The target is MraZ, the cell division/cell wall cluster transcriptional repressor of Mycoplasmopsis felis.

Target sequence: MVNLSEWLMIKIELLLPTVFKEALGQSIVITLGFDGNAEIRSFKDFEKYKENIENQSRFKAETRLLSRFIFGNSYEVKIDSVGRFNIPKIIIDKLTIQKEISFIGVGNLVEIWSKERLDELDSNISLTDIVTIAQKVS

Starting binder sequence: QDFYGYKATQTFDLNDDGSLTVSAKFNLPEDREDIREYADALAEEHDADVEFDKEGDNSIVFTLRAR

Predicted structure:
């Protein structure tokens, strides 16, 4: 009998929703986000993201730290004809994904979350917090 | 292309008998055909039988059992 816990620990194949598959293409880049999540971009959009970071001065410590974080936690992944892709084990570990994985479209990128962690985060944020944030970014 | 408002969830449950139940809850009805293809591809890759336990408008639950 094949032990499915070994299957899950070695290789996890997710289905990319149809709407994302058509826009993202056959190669995607998964990067760690800033919120305990991950971000999915098309290879083309990741090249733009990378370029924006690389245009910053390398003499600034903040630029080097950000570059190390993003590029040291970026993984190019292929999507097969069915829409499957392997999520890297390290992404599973860093996101603390147990068994539930959520994809959320956020503008021009897709976020990956542990659903359990996302639900906890959403339950703890107040409307006052959102109003304050909206005022800061406007 | 902008992806505002789209959510999807996949859940992987290992059963006591060693089978794996997968729940795919996607927002759009056209995802159902892709979910069926995904289930069949997983079964083929892992030499397993697939049983489709539940199908809704935007969700499918299936179970993989090793042969």
């Amino acid at each position: 009998m094949v032990n499915l816990s070994e299957w899950l620990m070695i290789k996890i194949e997710l289905l990319l929703p149809t709407v994302f598959k058509e826009a993202l293409g056959q190669s995607i880049v998964i990067t760690l986000g800033f919120d305990g999540n991950a971000e999915i971009r098309s290879f083309k959009d990741f090249e733009k993201y990378k370029e924006n970071i690389e245009n910053q001065s390398r003499f600034k410590a903040e630029t080097r730290l950000l570059s190390r974080f993003i590029f040291g936690n970026s993984y190019e992944v292929k999507i097969d004809s069915v829409g499957r892709f392997n999520i890297p084990k390290i992404i599973i570990d860093k996101l603390t994904i147990q068994k539930e994985i959520s994809f959320i479209g956020v503008g021009n990128l897709v976020e990956i979350w542990s659903k359990e962690r996302l639900d906890e985060l959403d339950s703890n944020i107040s409307l006052t917090d959102i109003v304050t944030i909206a005022q800061k970014v406007s | 292309q902008d992806f505002y408002g789209y959510k999807a969830t996949q859940t992987f449950d290992l059963n006591d008998d060693g089978s794996l139940t997968v729940s795919a809850k996607f927002n759009l009805p056209e995802d159902r055909e892709d979910i069926r293809e995904y289930a069949d591809a997983l079964a083929e890759e892992h030499d397993a039988d697939v049983e489709f336990d539940k199908e809704g408008d935007n969700s499918i639950v299936f179970t993989l059992r090793a042969r």

All structures and binding effects described here were computed, and none was measured.

The first variant had arginine in place of the binder's Tyr6 and phenylalanine in place of Thr9. Tyr6 had rested against the target's Pro17, Val19 and Phe20, while Thr9 had hydrogen-bonded to Ser102 and touched Lys115. The variant was a poorer predicted binder. Arg6 lost Pro17, and Phe9 lay against Glu100 and Ser102 without the hydrogen bond. A charge beside a nonpolar patch or a bulky ring among polar residues could have been responsible.

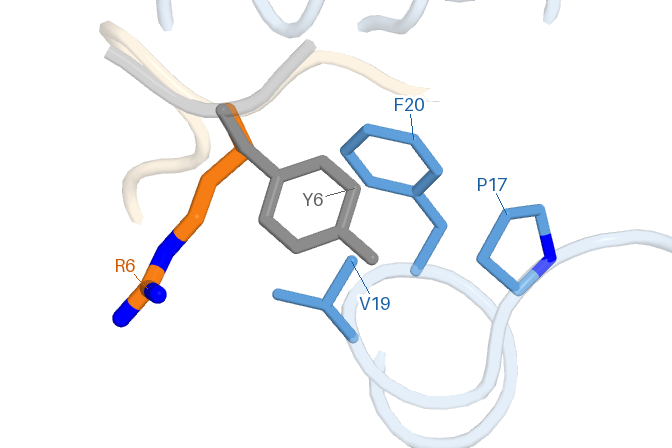
Arginine in place of Tyr6 near the target's Pro17, Val19 and Phe20, with the old side chain gray, the new one orange and target residues blue. Dashes in these pictures mark polar contacts in a single prediction; the text goes by what most predictions agree on, which may be fewer bonds.

With the starting design still the incumbent, proline went in place of Ala8, which paired backbones with the target's Phe103, and glutamate in place of Leu20, which met its Leu4, Trp7 and Leu8. The pair was predicted to be neutral. Pro8 kept a backbone bond and added Pro17 and Phe20, perhaps offsetting Glu20's lack of lasting contact.

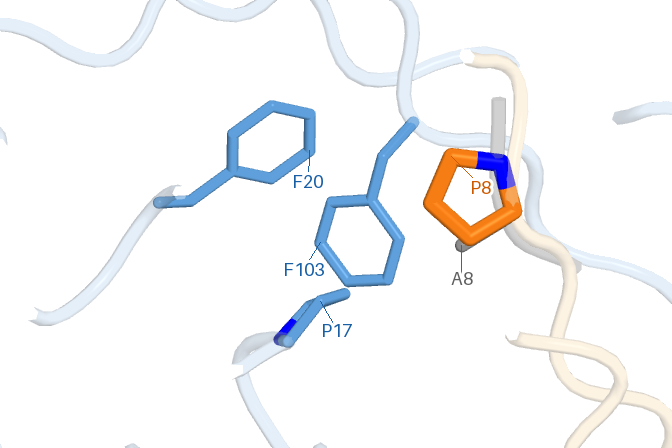
Proline in place of Ala8, with the target's Pro17, Phe20 and Phe103.

Asparagine was tried in place of both Asp2, which touched the target's Gly107, and Thr9, the partner of its Ser102. Predicted binding stayed about level. Asn2 only grazed Gly107, but Asn9, small and polar like threonine, preserved the hydrogen bond.

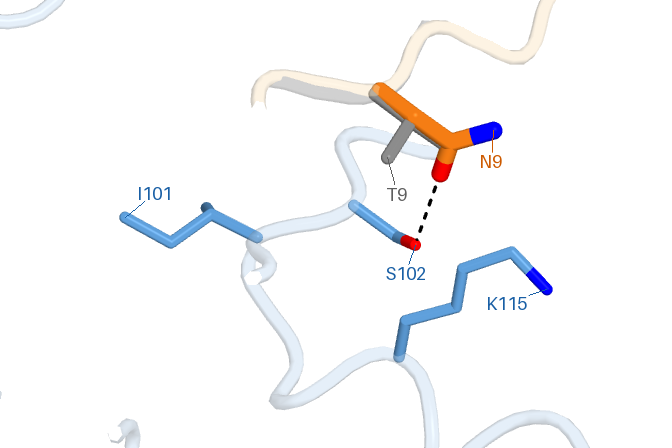
Asparagine in place of Thr9, with the target's Ile101, Ser102 and Lys115.

Next came tryptophan in place of Phe26 and methionine in place of Ile35. Both old residues touched the target's Leu15, and Phe26 also reached Pro17. The modelled interface neither improved nor deteriorated. Met35 largely left Leu15, while Trp26 covered the same residues as before, apparently gaining little from its larger ring.

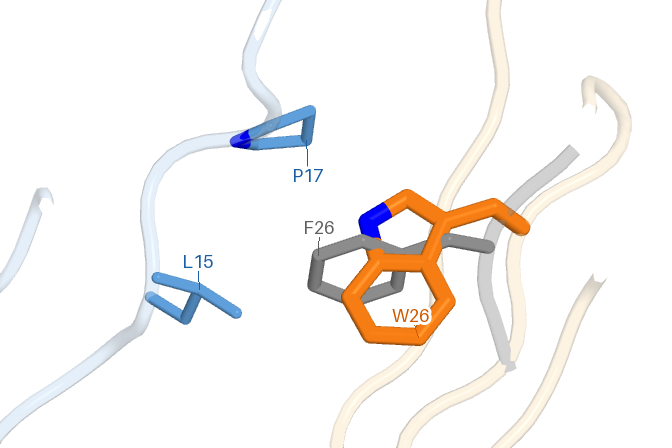
Tryptophan in place of Phe26, with the target's Leu15 and Pro17.

Glutamate in place of Asp2, beside the target's Gly107, was combined with leucine in place of Asp34, which hydrogen-bonded to Thr18 and formed a salt bridge with Lys21. The predicted effect was neutral. Glu2 stayed at Gly107, and Leu34 settled against Leu15, Thr18 and Val82, so nonpolar contact may have compensated for the lost polar bonds.

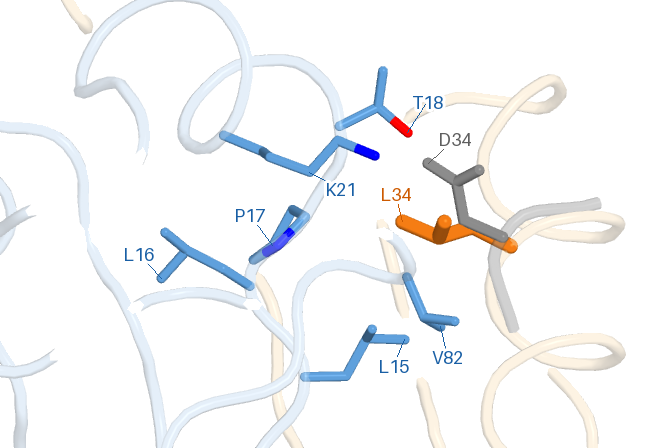
Leucine in place of Asp34, with target residues including Leu15, Thr18, Lys21 and Val82.

One binder loop received valine in place of Glu30, which brushed the target's Thr18, and glutamate in place of Asp31, which hydrogen-bonded to it. This variant was predicted to bind about as tightly as the incumbent. Both new residues made only faint contact, suggesting that the bonds to Thr18 were dispensable.

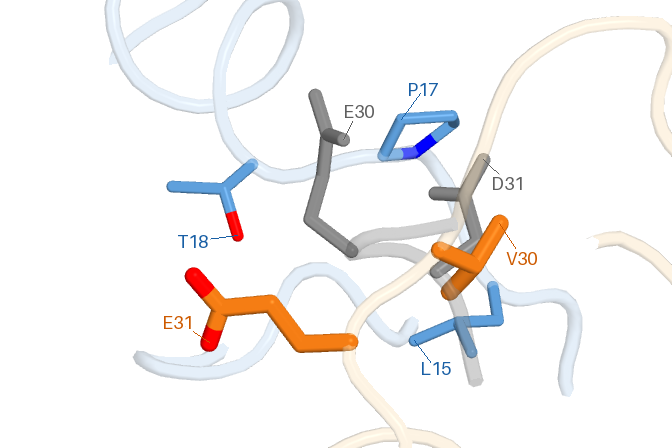
Valine in place of Glu30 and glutamate in place of Asp31 near the target's Leu15, Pro17 and Thr18, with the old binder laid onto the new pose.

In the binder's first strand, glutamine went in place of Thr11, which touched the target's Glu100, and leucine in place of Phe12, which touched its Leu14 and paired backbones with Lys99. Binding was predicted to weaken. Gln11 contacted Lys99 and Glu100, whereas Leu12 shifted to Trp7 and Leu8 and lost the backbone bond. The ring may have helped seat the strand, though neither change was tested alone.

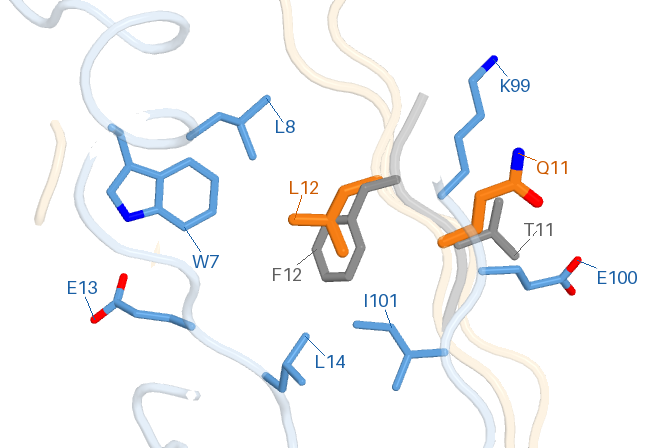
Glutamine in place of Thr11 and leucine in place of Phe12, with target residues including Trp7, Leu8, Leu14, Lys99 and Glu100.

Another variant carried glutamate in place of the binder's Leu14, which met the target's Leu4 and Ser5, and proline in place of Ala41, which met Arg84. It was neither a better nor a poorer predicted binder. Both contacts faded, so they probably contributed little.

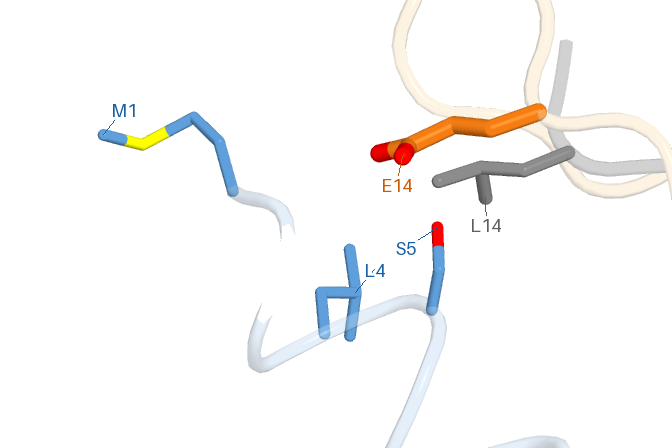
Glutamate in place of the binder's Leu14, with the target's Met1, Leu4 and Ser5.

Asparagine in place of Asp17, which had no lasting target contact, accompanied leucine in place of Phe26, the neighbour of the target's Leu15 and Pro17. The changes were predicted to be neutral. Asn17 remained unengaged and Leu26 merely skimmed Pro17, implying that an aromatic ring was optional here.

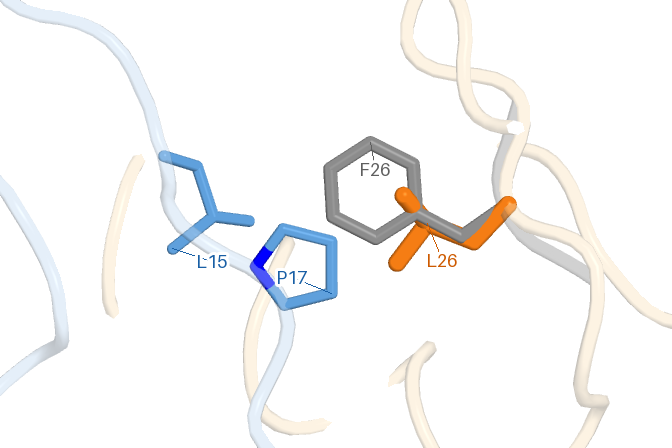
Leucine in place of Phe26, with the target's Leu15 and Pro17.

Phenylalanine was put in place of Tyr6, on the target's Pro17, Val19 and Phe20, and lysine in place of Glu37, which lightly touched Val82. The modelled interface held steady. Lys37 stayed peripheral, and Phe6 kept Val19, Phe20 and the backbone bond to Gly105. It lost Pro17 just as arginine had, so that loss alone was unlikely to explain the first variant.

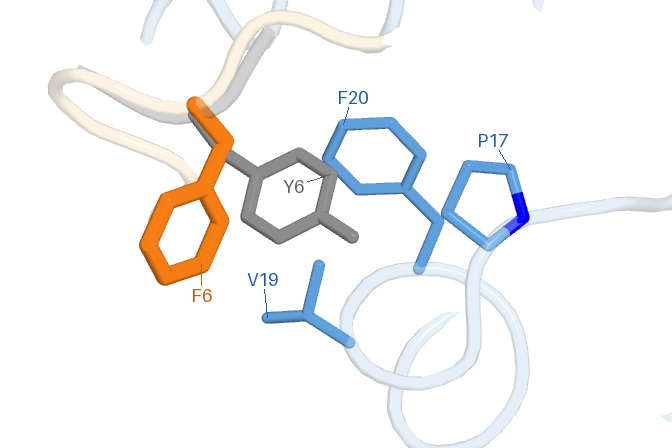
Phenylalanine in place of Tyr6, with the target's Pro17, Val19 and Phe20.

At the binder's N-terminus, glutamate went in place of Gln1, which brushed the target's Ala23, Gly107 and Asn108, and valine in place of Asp2, next to Gly107. Predicted binding was essentially unchanged. Glu1 leaned on Ala23 while Val2 eased away from Gly107, as might be expected of a loosely held tip.

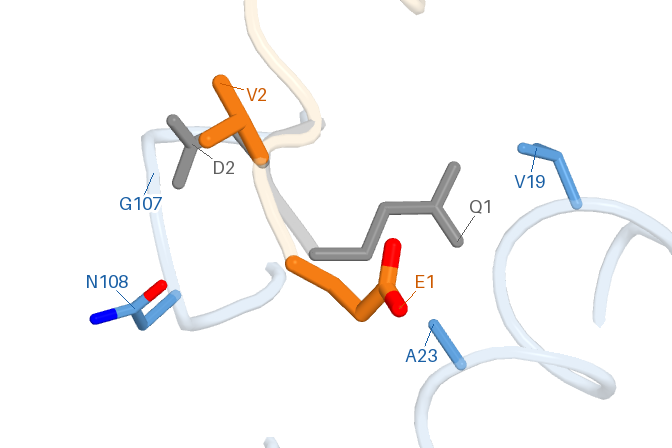
Glutamate in place of Gln1 and valine in place of Asp2, with the target's Val19, Ala23, Gly107 and Asn108.

Histidine in place of Gln1 and tryptophan in place of Glu37 altered two residues at the fringe of the interface, the latter near the target's Val82. Together they were predicted to be neutral. His1 stayed marginal, and Trp37 made fuller contact with Val82, seemingly too little to matter.

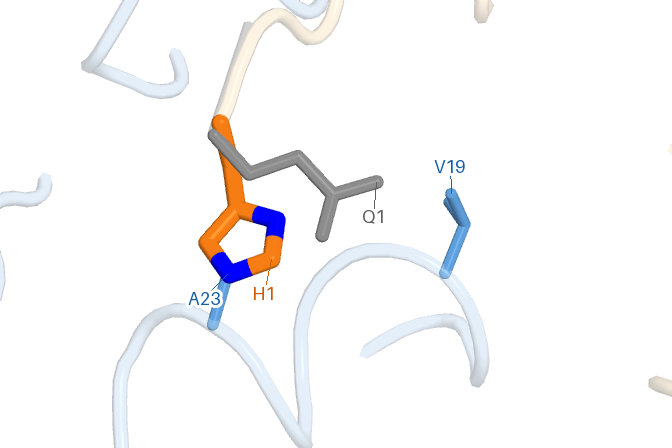
Histidine in place of Gln1, with the target's Val19 and Ala23.

Asparagine in place of the lightly engaged Gln1 was paired with alanine in place of Asp13, which formed a salt bridge with the target's Lys99. The modelled interface deteriorated. Asn1 only grazed Gly107, Ala13 had no stable partner, and the binder's His46 lost its hydrogen bond to the target's Trp7. Since position 1 had tolerated other changes, the missing salt bridge was the likelier cause.

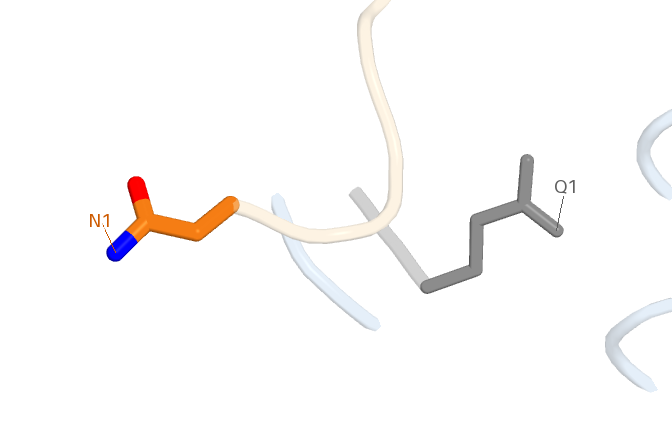
Asparagine in place of Gln1, with the old binder laid onto the new pose and no target residue near enough to draw.

The same positions then took glutamate in place of Gln1 and serine in place of Asp13, the partner of the target's Lys99. This variant was predicted to bind much more weakly. Glu1 met Ala23, as it had in a neutral variant, while Ser13 scarcely reached Lys99 and His46 again lost its bond. That pointed further to the negative charge at position 13, although the contacts did not clearly explain the larger drop.

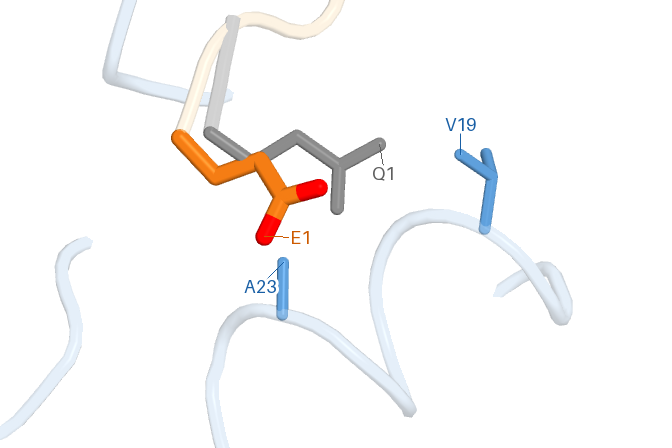
Glutamate in place of Gln1, with the target's Val19 and Ala23.

Histidine went in place of Phe3, which nestled among the target's Phe20, Ala23, Gly105, Asn108, Leu109 and Val110 and bonded to the Gly107 backbone. It came with proline in place of Ala8, opposite Phe103. The predicted result was about even. His3 touched only Val19, and the binder's Tyr6 lost its bond to Gly105. Pro8's added contact with Pro17, and a new salt bridge from the binder's Lys7 to the target's Asp122, may have compensated.

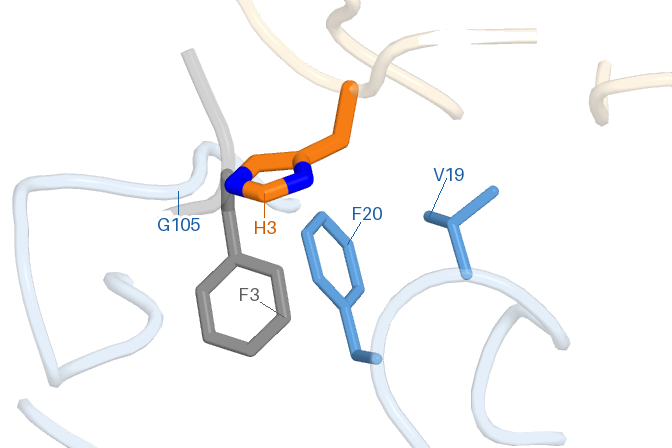
Histidine in place of Phe3 near the target's Val19, Phe20 and Gly105, with the old binder laid onto the new pose.

Leucine in place of Phe3, in that same largely nonpolar site, was combined with asparagine in place of Gln10, which touched the target's Leu14 and Leu15 and hydrogen-bonded to the Leu15 and Ile101 backbones. The variant was a better predicted binder and became the incumbent. Leu3 kept most of the site, giving up Leu109 and Val110 and adding Val19, while Asn10 retained only the Ile101 bond. Smaller side chains may have let the strand settle, but the contacts offered no clear explanation, and neither change could be credited alone.

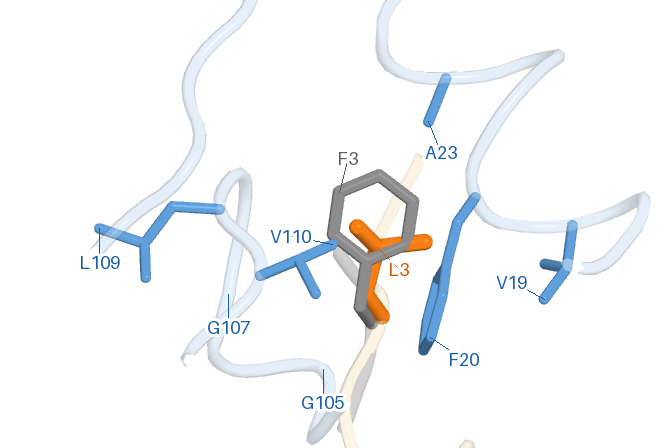
Leucine in place of Phe3, with target residues including Val19, Phe20, Ala23, Gly105 and Gly107.

On this background, arginine went in place of Thr11, which now touched the target's Lys99 and hydrogen-bonded to Glu100, and lysine in place of Ala66, which touched Met1. The pair was predicted to be beneficial, and both were carried forward. Arg11 formed a salt bridge with Glu100 despite the like charge of Lys99 nearby, and Lys66 formed one with Glu6 while lying against Trp7. Matching the target's acidic residues probably helped, though the two contributions were not separated.

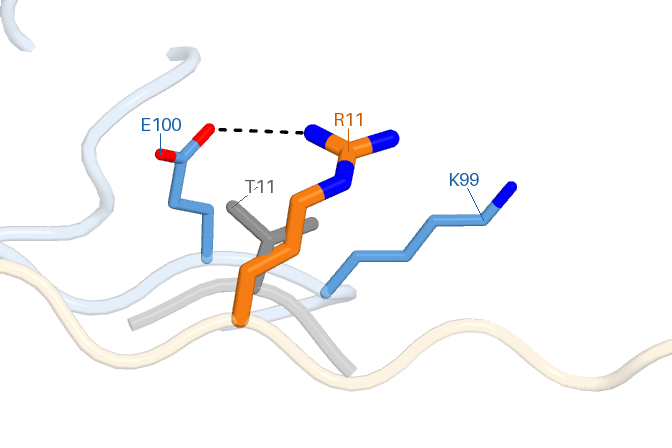
Arginine in place of Thr11, with the target's Lys99 and Glu100.

Serine was then tried in place of Leu3, which met the target's Phe20, Ala23 and Gly105, with arginine in place of Glu45, which formed a salt bridge with Lys11 close to Glu13. The modelled interface deteriorated sharply, and the incumbent stood. Ser3 lost Ala23 but hydrogen-bonded to the backbones of Val106, Gly107 and Leu109, and Arg45 exchanged Lys11 for a salt bridge with Glu13. The new bonds may not have repaid the lost nonpolar cover or the Lys11 pairing, but histidine's earlier tolerance at position 3 left the cause uncertain.

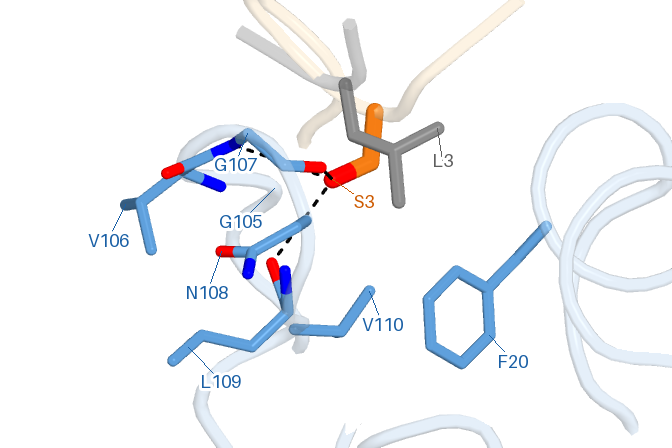
Serine in place of Leu3, with target residues including Phe20, Val106, Gly107 and Leu109.

The best design carried Leu3, Asn10, Arg11 and Lys66. It was a far better predicted binder than the start, with a confidently modelled interface.

Final binder sequence: QDLYGYKATNRFDLNDDGSLTVSAKFNLPEDREDIREYADALAEEHDADVEFDKEGDNSIVFTLRKR

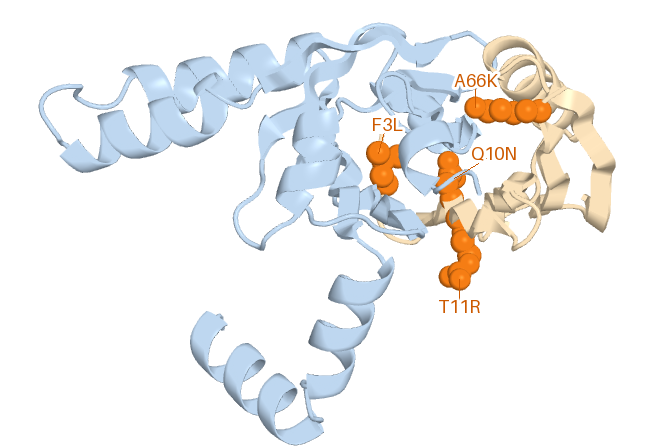
The final complex, with the target pale blue, the binder pale orange and side chains that differ from the start as orange spheres.

The predictions favored a binder whose residues 3, 6, 8, 10 and 12 paired backbones with the target's Gly107, Gly105, Phe103, Ile101 and Lys99. Along that stretch they favored leucine at 3 and an aromatic ring at 6 against the target's Phe20, small polar residues at 9 and 10, and phenylalanine at 12 against its Leu14. The preferred charges were aspartate at 13 for the target's Lys99, arginine at 11 for Glu100, lysine at 66 for Glu6 and, less certainly, glutamate at 45 for Lys11. Binder positions 1, 2, 26 and 37 were permissive.

Because changes came in pairs, these preferences remained inferences. The clearest thing to avoid was removing the charge at 13, and the predictions also disfavored Arg6 with Phe9, Gln11 with Leu12, and Ser3 with Arg45.